Antibody Fv variants against hydrogenase assembly protein HypC

Target, bacterial HypC: MCLAIPSEIVEIRDQTATIDLAGVRREVSLLLLPEEASVGDYVLVHAGFAIQKIDKEAAEETLLLLEEIAAKENA

Starting Fv (heavy chain H: and light chain L:, each numbered sequentially): VH: QVQLVQSGAEVKKPGASVKVSCKAFGYTSNNQAIHWVRQAPGQGLEWVGWINLVIDETNYAQKFQGRVTMTRDTSISTAYMELSRLRSDDTAVYYCARTAYGSDGTWFIGYWGQGTMVTVSS VL: DIQMTQSPSSVSASVGDRVTIACRASQSVSNFLNWYQQRPGKAPQLLIYAASRLASGVPSRFSGSGSGTDFTLTINSLQPEDFATYYCQQDRSEYITFGGGTKLEIK

This is the structural model for those sequences.
């Protein structure tokens, strides 16, 4: 199944956020996020939606794991 | 510091394909997207697309959709851009470029390769 | 796509002059606006990111300002090595676009 990818919210407009998703910009919907979001928050993103807030340390750990997995796919 | 080294110049006929490589040397952030930008002689910069190495996704400018494929081989720190069905107006220098981060976590396209000249002529 | 319009397309100036280059976006890009310098025959190099932040190693005579749709690159006390073409670029969208460029010629 799809992994939810940690992303930093860099801008919010209404119910839409611009996120930094592993070094690229993307717009995602905040409609499914059960709590308020602020710029600088980290969120898990799935299928164009922010689905959960996570703390920065957890986001960083998850991104390191994803990078490690990506590096092994071609080795 | 990061250095990006691209493959050498290519001369192609219309209808052919070209595959340009971009190899990273030095410090490499694990969380990187590779952008491709081209510049026709005497013209401005034109973004072709990116490949994101972490989420294994590509995103292409609409103009190139269906003709460009971006791939990677992370075991040798190399990204590739292949452009098919070449025509004379694809003649350009093709740059690879990588995201970098400022001290505040803001990212930008900050590390550029030297460019690869692709000439399409009959 | 977000169109980026630069003006002027070229400018001629003398060493020591102050030069201002404008960039306008077709819709708001907030502060996600970068400026690049490209010397003849070379790859572009970042000057300014996030509209106003100086990239590492860039001389303080360069500055950027603006937000939303209207942005300015300013070069104070123009030097001979500043002969180049300057591009603005937005990264607010997942579809990146560049301005058409401004060629700076030094008299």
């Amino acid at each position: 199944m799809c992994l939810a990818i940690p992303s930093e919210i860099v801008e919010i407009r209404d119910q839409t956020a611009t996120i930094d998703l592993a070094g690229v910009r993307r717009e995602v919907s905040l409609l499914l996020l059960p709590e308020e979001a602020s710029v600088g928050d980290y969120v898990l993103v799935h299928a164009g939606f922010a689905i959960q807030k996570i703390d920065k340390e957890a986001a960083e750990e998850t991104l390191l794991l994803l990078e490690e997995i990506a590096a092994k796919e071609n080795a | 510091q990061v250095q990006l080294v691209q493959s050498g110049a290519e001369v192609k006929k219309p209808g052919a394909s070209v595959k340009v490589s971009c190899k990273a040397f030095g410090y490499t952030s694990n969380n990187q997207a590779i952008h491709w930008v081209r510049q026709a002689p005497g013209q401005g910069l034109e973004w072709v697309g990116w490949i994101n190495l972490v989420i294994d996704e590509t995103n292409y400018a609409q103009k190139f959709q269906g003709r460009v494929t971006m791939t990677r081989d992370t075991s040798i720190s190399t990204a590739y851009m292949e452009l098919s069905r070449l025509r004379s107006d694809d003649t350009a220098v093709y740059y690879c470029a990588r995201t970098a981060y400022g001290s505040d976590g803001t990212w930008f396209i900050g590390y550029w390769g030297q460019g690869t000249m692709v000439t399409v002529s009959s | 796509d977000i169109q980026m319009t630069q003006s002027p397309s070229s400018v001629s100036a003398s060493v020591g002059d102050r030069v201002t280059i404008a960039c306008r976006a077709s819709q708001s890009v907030s502060n996600f606006l970068n400026w690049y310098q490209q010397r003849p025959g070379k790859a572009p190099q970042l000057l300014i990111y996030a509209a106003s932040r100086l990239a590492s190693g860039v001389p303080s005579r360069f500055s950027g300002s603006g937000s939303g749709t209207d942005f300015t690159l300013t070069i104070n006390s123009l030097q001979p090595e500043d002969f180049a073409t300057y591009y603005c670029q937005q990264d607010r969208s997942e579809y990146i676009t560049f301005g058409g460029g401004t060629k700076l010629e030094i008299k």

All structures here were predicted, and each outcome came from comparing computed interface scores rather than from measurement.

Round 1. The mutations H:N30→T and L:E94→D together lowered computed binding. In the starting design, H:N30 in CDR-H1 lay against E67 on a target helix, and L:E94 in CDR-L3 formed a salt bridge with target R26. Aspartate keeps the charge but has less reach, which may have mattered, although the variant could not be placed reliably and neither mutation could be singled out.

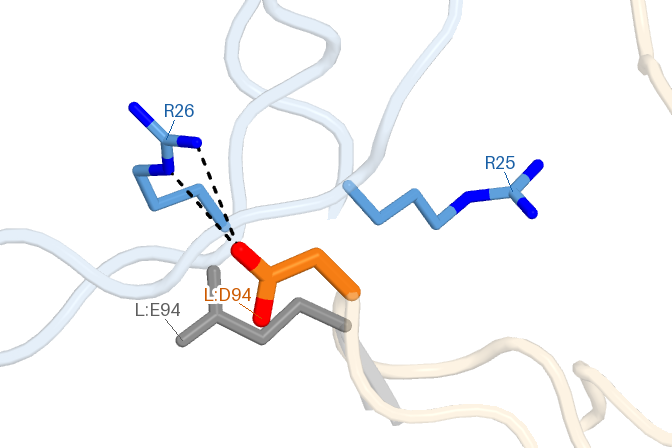
L:E94→D near target R25 and R26, with the old side chain in gray, the new one in orange and target residues in blue. The close-ups each come from a single predicted structure, whose polar contacts are dashed; some don't hold up in repeat predictions, and the text doesn't count them.

Round 2. L:S30→R was inferior to the starting design by the score. This CDR-L1 serine had hydrogen-bonded to target E11. An arginine beside a glutamate looks attractive, but the site may suit only a short side chain. The modelled complex was too uncertain to confirm that.

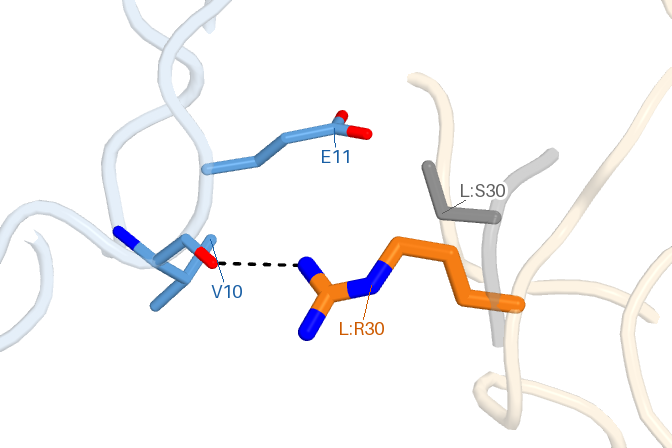
L:S30→R beside target V10 and E11.

Round 3. With H:N52→I, computed binding went up sharply, and the variant became the baseline. The CDR-H2 asparagine had hydrogen-bonded to the backbone of target L21 and A22, whereas isoleucine nestled against target L21 and V24. Covering these nonpolar residues was probably worth more than the hydrogen bonds, which water can also supply. The pose shifted too: H:T99 gained a hydrogen bond to the target A22 backbone, H:D56 gained one to target N74, and H:I55 took over from H:V54 against target L66.

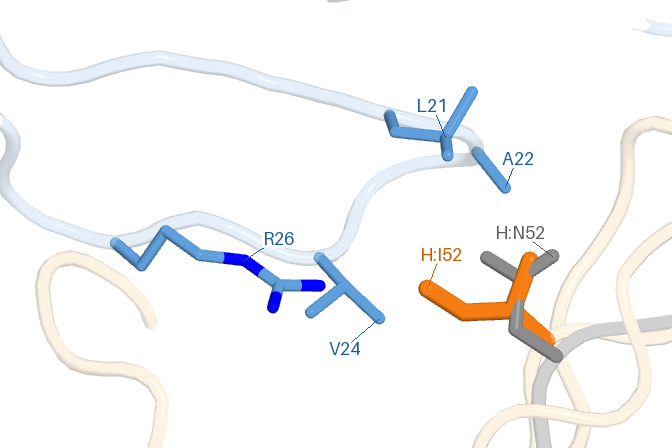
H:N52→I with target L21, A22, V24 and R26, the old binder overlaid on the new pose.

Round 4. Pairing H:N31→L with L:S93→W was predicted to be neutral, so the baseline stayed. Both original residues had only grazed the target. The leucine in CDR-H1 now rested on target L63, and the tryptophan in CDR-L3 on target E27. The extra contact brought no clear benefit, for reasons the structures did not reveal.

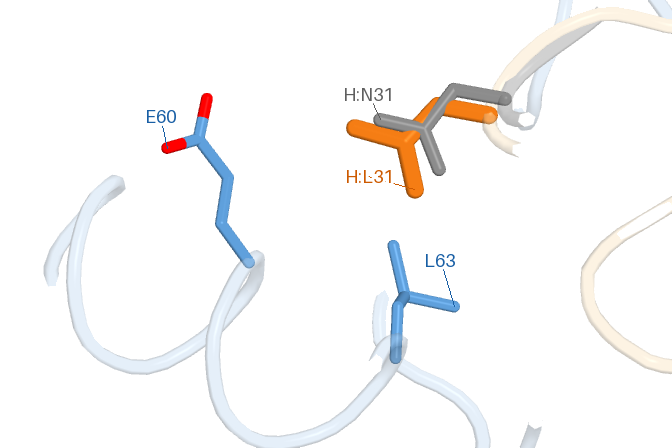
H:N31→L near target E60 and L63.

Round 5. H:A33→V plus L:S30→K was predicted to be strongly deleterious. In CDR-H1, valine pressed against target A22 and V24, which alanine had only brushed, while the lysine lost serine's hydrogen bond to target E11 and formed no salt bridge in return. Crowding near the target loop, the missing bond, or both could have been responsible.

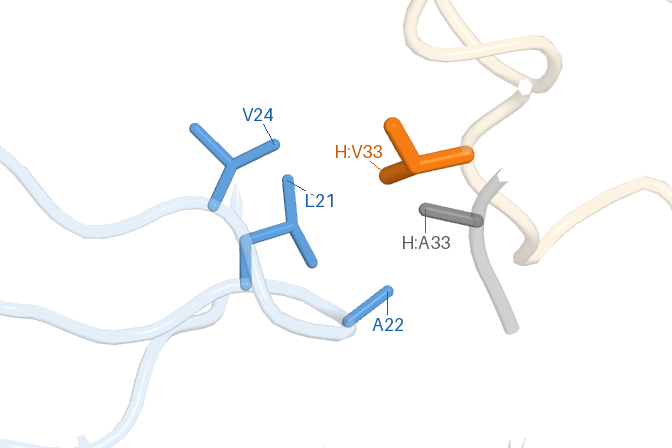
H:A33→V facing target L21, A22 and V24.

Round 6. L:R92→L left computed binding about level and was not kept. The CDR-L3 arginine had made a salt bridge with target E11 and a hydrogen bond to T18, but also sat near the target's positively charged R13. Leucine simply leaned on target T18, so relief from repulsion may have offset the lost polar contacts.

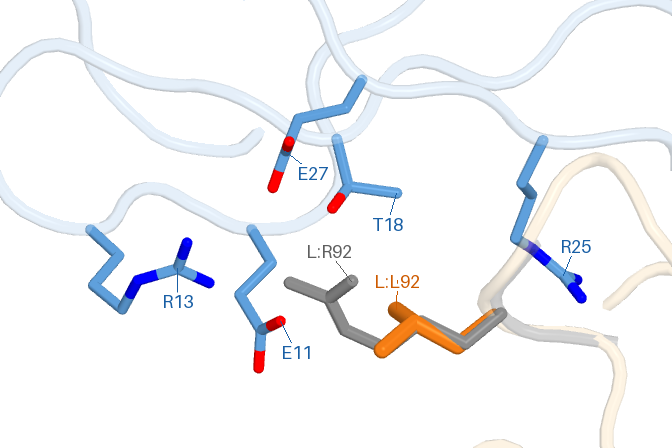
L:R92→L among target E11, R13, T18, R25 and E27.

Round 7. The variant carrying H:N31→G and L:D91→G was far inferior by the score. L:D91 in CDR-L3 had held target R25 through a salt bridge and a backbone hydrogen bond, and glycine kept only the latter. H:31 made marginal contact before and after, and the overall pose moved. Losing the charge pair was a plausible cause, though the glycines might also have loosened both loops.

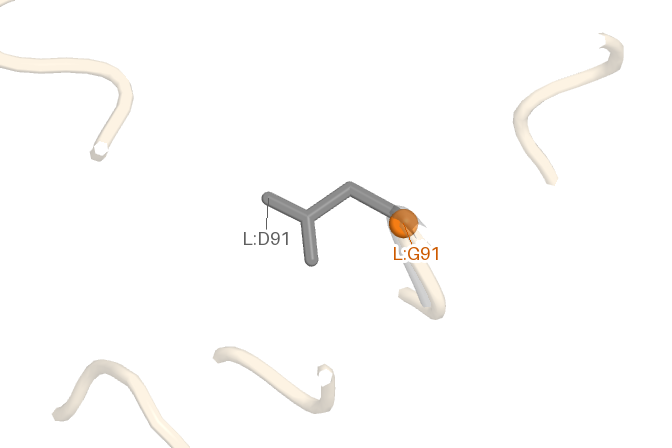
L:D91→G, with the old binder overlaid on the new pose.

Round 8. Computed binding fell steeply with H:W50→I and H:E57→Q, both in CDR-H2. Isoleucine still met target V24, but offers less surface than tryptophan. Glutamine, lacking a charge, reduced the salt bridge with target R26 to a glancing contact. Either loss could have contributed.

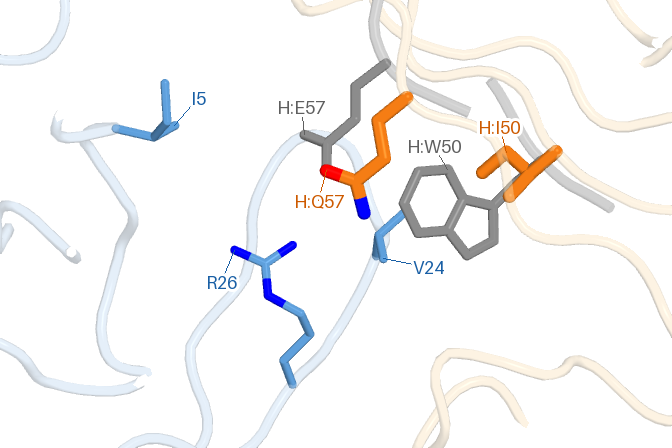
H:W50→I and H:E57→Q with target I5, V24 and R26.

Round 9. H:S29→R was predicted to be neutral, leaving the baseline unchanged. The CDR-H1 serine had no consistent partner, whereas arginine reached target E67 to form a salt bridge. Meanwhile, the hydrogen bonds from H:N30 to target E67 and from H:D56 to target N74 disappeared, so the mutation may have merely traded interactions.

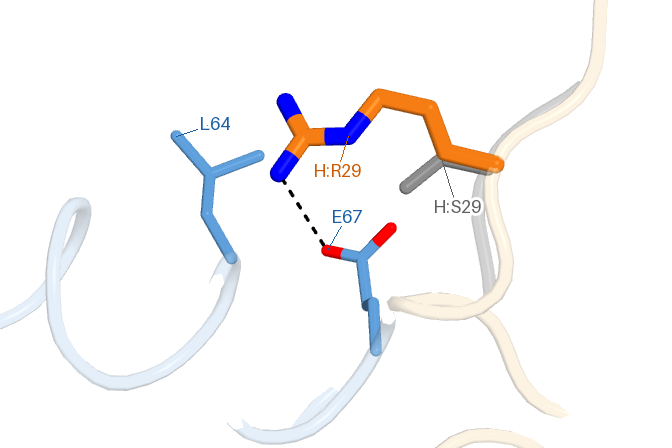
H:S29→R near target L64 and E67, the old binder overlaid on the new pose.

Round 10. H:E57→W was on a par with the baseline by the score and was not carried forward. The salt bridge with target R26 gave way to an aromatic ring lying against target L21 and R26. Broad surface contact apparently could stand in for charge pairing here.

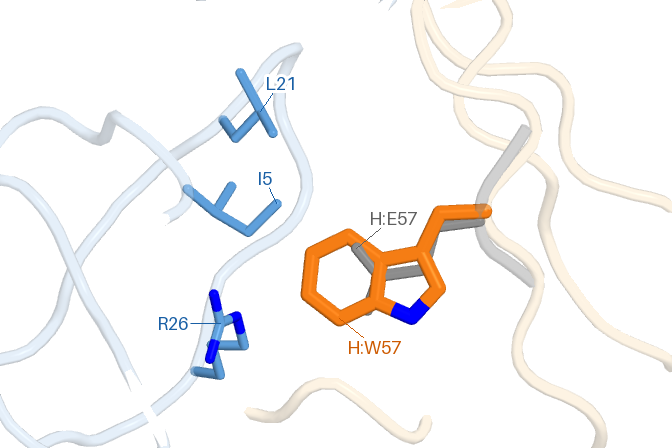
H:E57→W beside target I5, L21 and R26.

Round 11. When H:T99→F and H:W107→Y were combined in CDR-H3, computed binding went down. Phenylalanine has no hydroxyl and lost threonine's hydrogen bond to the target A22 backbone. Tryptophan had covered target D20, A22 and G23 and made a backbone hydrogen bond to R25, while tyrosine found no lasting contact. This round alone could not apportion the damage.

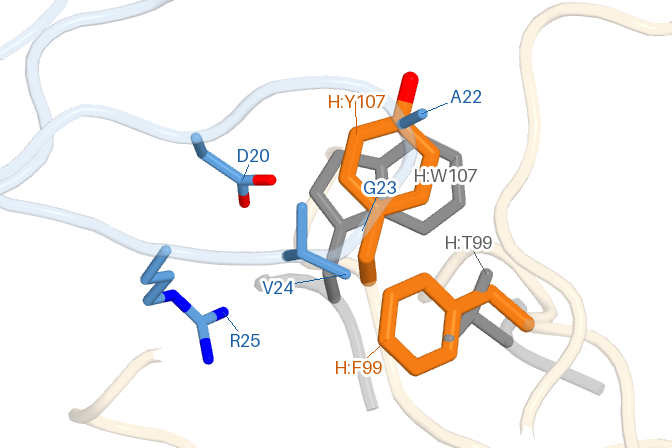
H:T99→F and H:W107→Y with target D20, A22, G23, V24 and R25.

Round 12. H:S29→R together with H:Y101→K was superior by the score and became the new baseline. The arginine again paired with target E67, and framework residue H:T74 gained hydrogen bonds to target N74 and the A70 backbone. In CDR-H3, lysine just skimmed target Y42, where tyrosine had made no regular contact. Since H:S29→R alone had been neutral, the lysine or the combination seemed responsible, though its faint contact did not explain how.

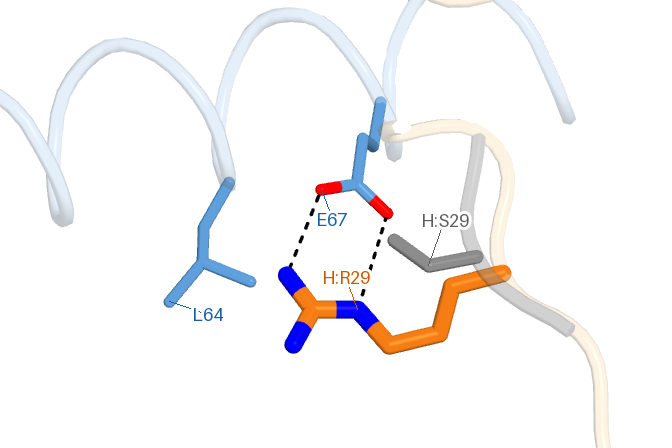
H:S29→R with target L64 and E67, the old binder overlaid on the new pose.

Round 13. H:A33→Y drove computed binding far down. Tyrosine lay against target L21, A22 and V24, where alanine had hardly made contact, and H:I52 lost its contact with target V24. The ring probably intruded on space that the isoleucine used better. Valine in round 5 was consistent with the same limit on size.

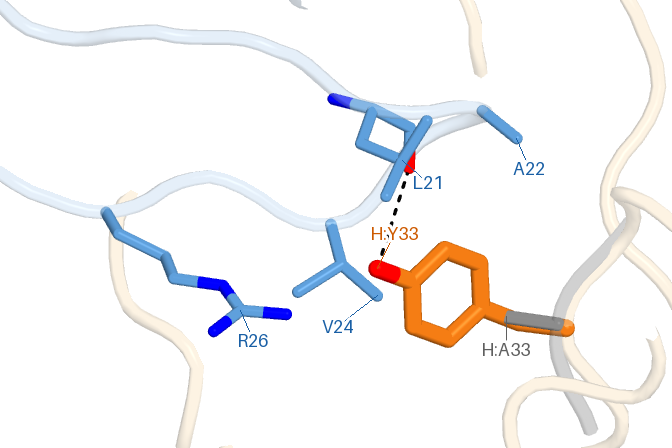
H:A33→Y among target L21, A22, V24 and R26.

Round 14. H:T99→G was predicted to be deleterious. Removing the side chain removed the hydrogen bond to the target A22 backbone, and nothing replaced it. Both glycine here and phenylalanine in round 11 lacked that bond, suggesting that threonine's hydroxyl was the useful feature.

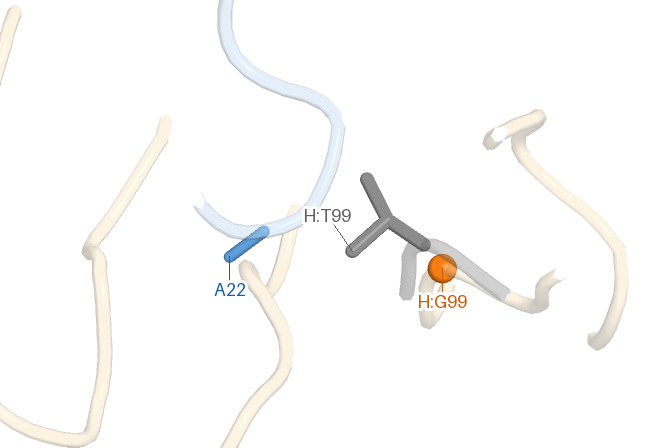
H:T99→G next to target A22.

Round 15. Computed binding rose with H:N30→L, which joined the baseline. Asparagine had by now only a slight contact with target E67. Leucine settled along the target helix against E67, A70 and A71 and made a backbone hydrogen bond to E67. The small alanines likely offered an accessible nonpolar patch. Nearby, H:R29 added a salt bridge with target E60 and H:N31 closed onto target A22 and L63, although hydrogen bonds to target N74 and R25 were lost elsewhere.

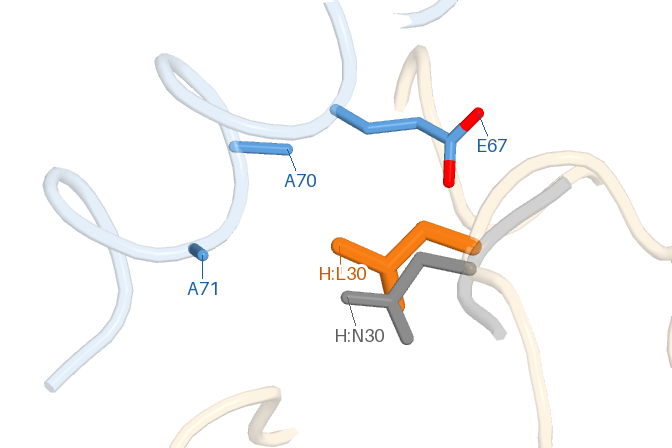
H:N30→L alongside target E67, A70 and A71.

Round 16. H:W107→Y on its own made no real difference to computed binding, and the baseline was retained. Tyrosine kept the contacts with target A22 and G23, gave up D20, and gained a backbone hydrogen bond to R25. Either aromatic thus seemed acceptable. That pointed toward H:T99→F as the problem in round 11, with the caveat that the baseline had changed in between.

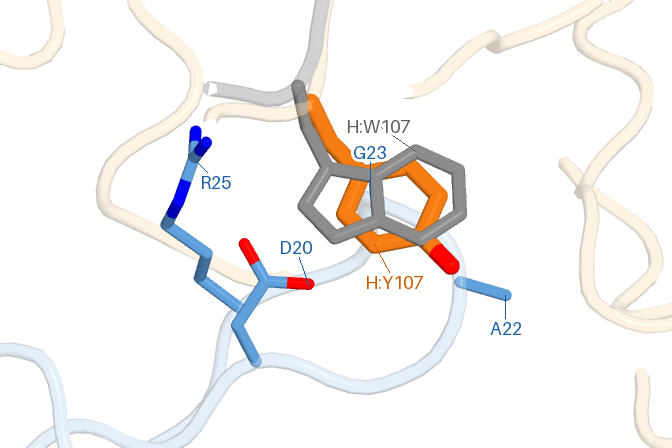
H:W107→Y with target D20, A22, G23 and R25.

The best design overall was that of round 15, which carried H:S29→R, H:N30→L, H:N52→I and H:Y101→K. It was far superior to the start by the score, and its interface was predicted with confidence.

Final Fv: VH: QVQLVQSGAEVKKPGASVKVSCKAFGYTRLNQAIHWVRQAPGQGLEWVGWIILVIDETNYAQKFQGRVTMTRDTSISTAYMELSRLRSDDTAVYYCARTAKGSDGTWFIGYWGQGTMVTVSS VL: DIQMTQSPSSVSASVGDRVTIACRASQSVSNFLNWYQQRPGKAPQLLIYAASRLASGVPSRFSGSGSGTDFTLTINSLQPEDFATYYCQQDRSEYITFGGGTKLEIK

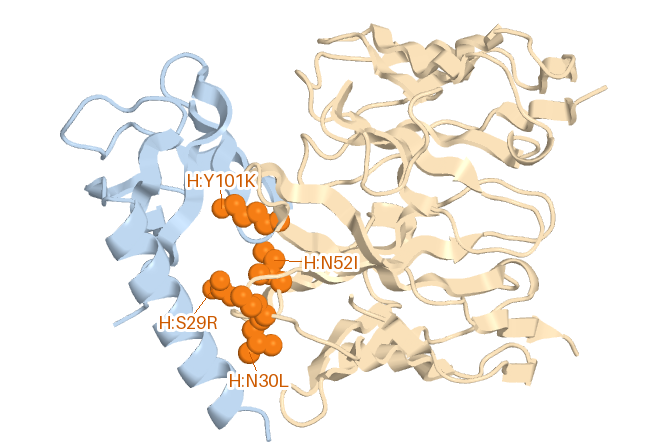
The whole final complex, with the target in pale blue, the binder in pale orange and the side chains that differ from the start as orange spheres.

Overall, the predictions favored a binder that covered the target's D20 to V24 stretch with nonpolar side chains. Isoleucine at H:52 gave the largest gain, alongside H:W50 against target V24, an aromatic at H:107, and H:T99 hydrogen-bonding to the target backbone. On the target helix, they favored leucine at H:30 against A70 and A71. H:R29 paired with target E60 and E67, but its introduction was beneficial only in the company of H:K101.

Around that core, the best model kept an acid at L:91 for target R25 and a serine at L:30 for target E11. Target R26 was served about equally by glutamate or tryptophan at H:57, and L:92 tolerated leucine.

The predictions argued against enlarging H:A33, placing a long basic residue at L:30, or removing the hydroxyl at H:99. Shrinking H:W50, putting glutamine at H:57, shortening L:E94 and stripping L:D91 of its side chain also looked risky, although each was seen only alongside another mutation.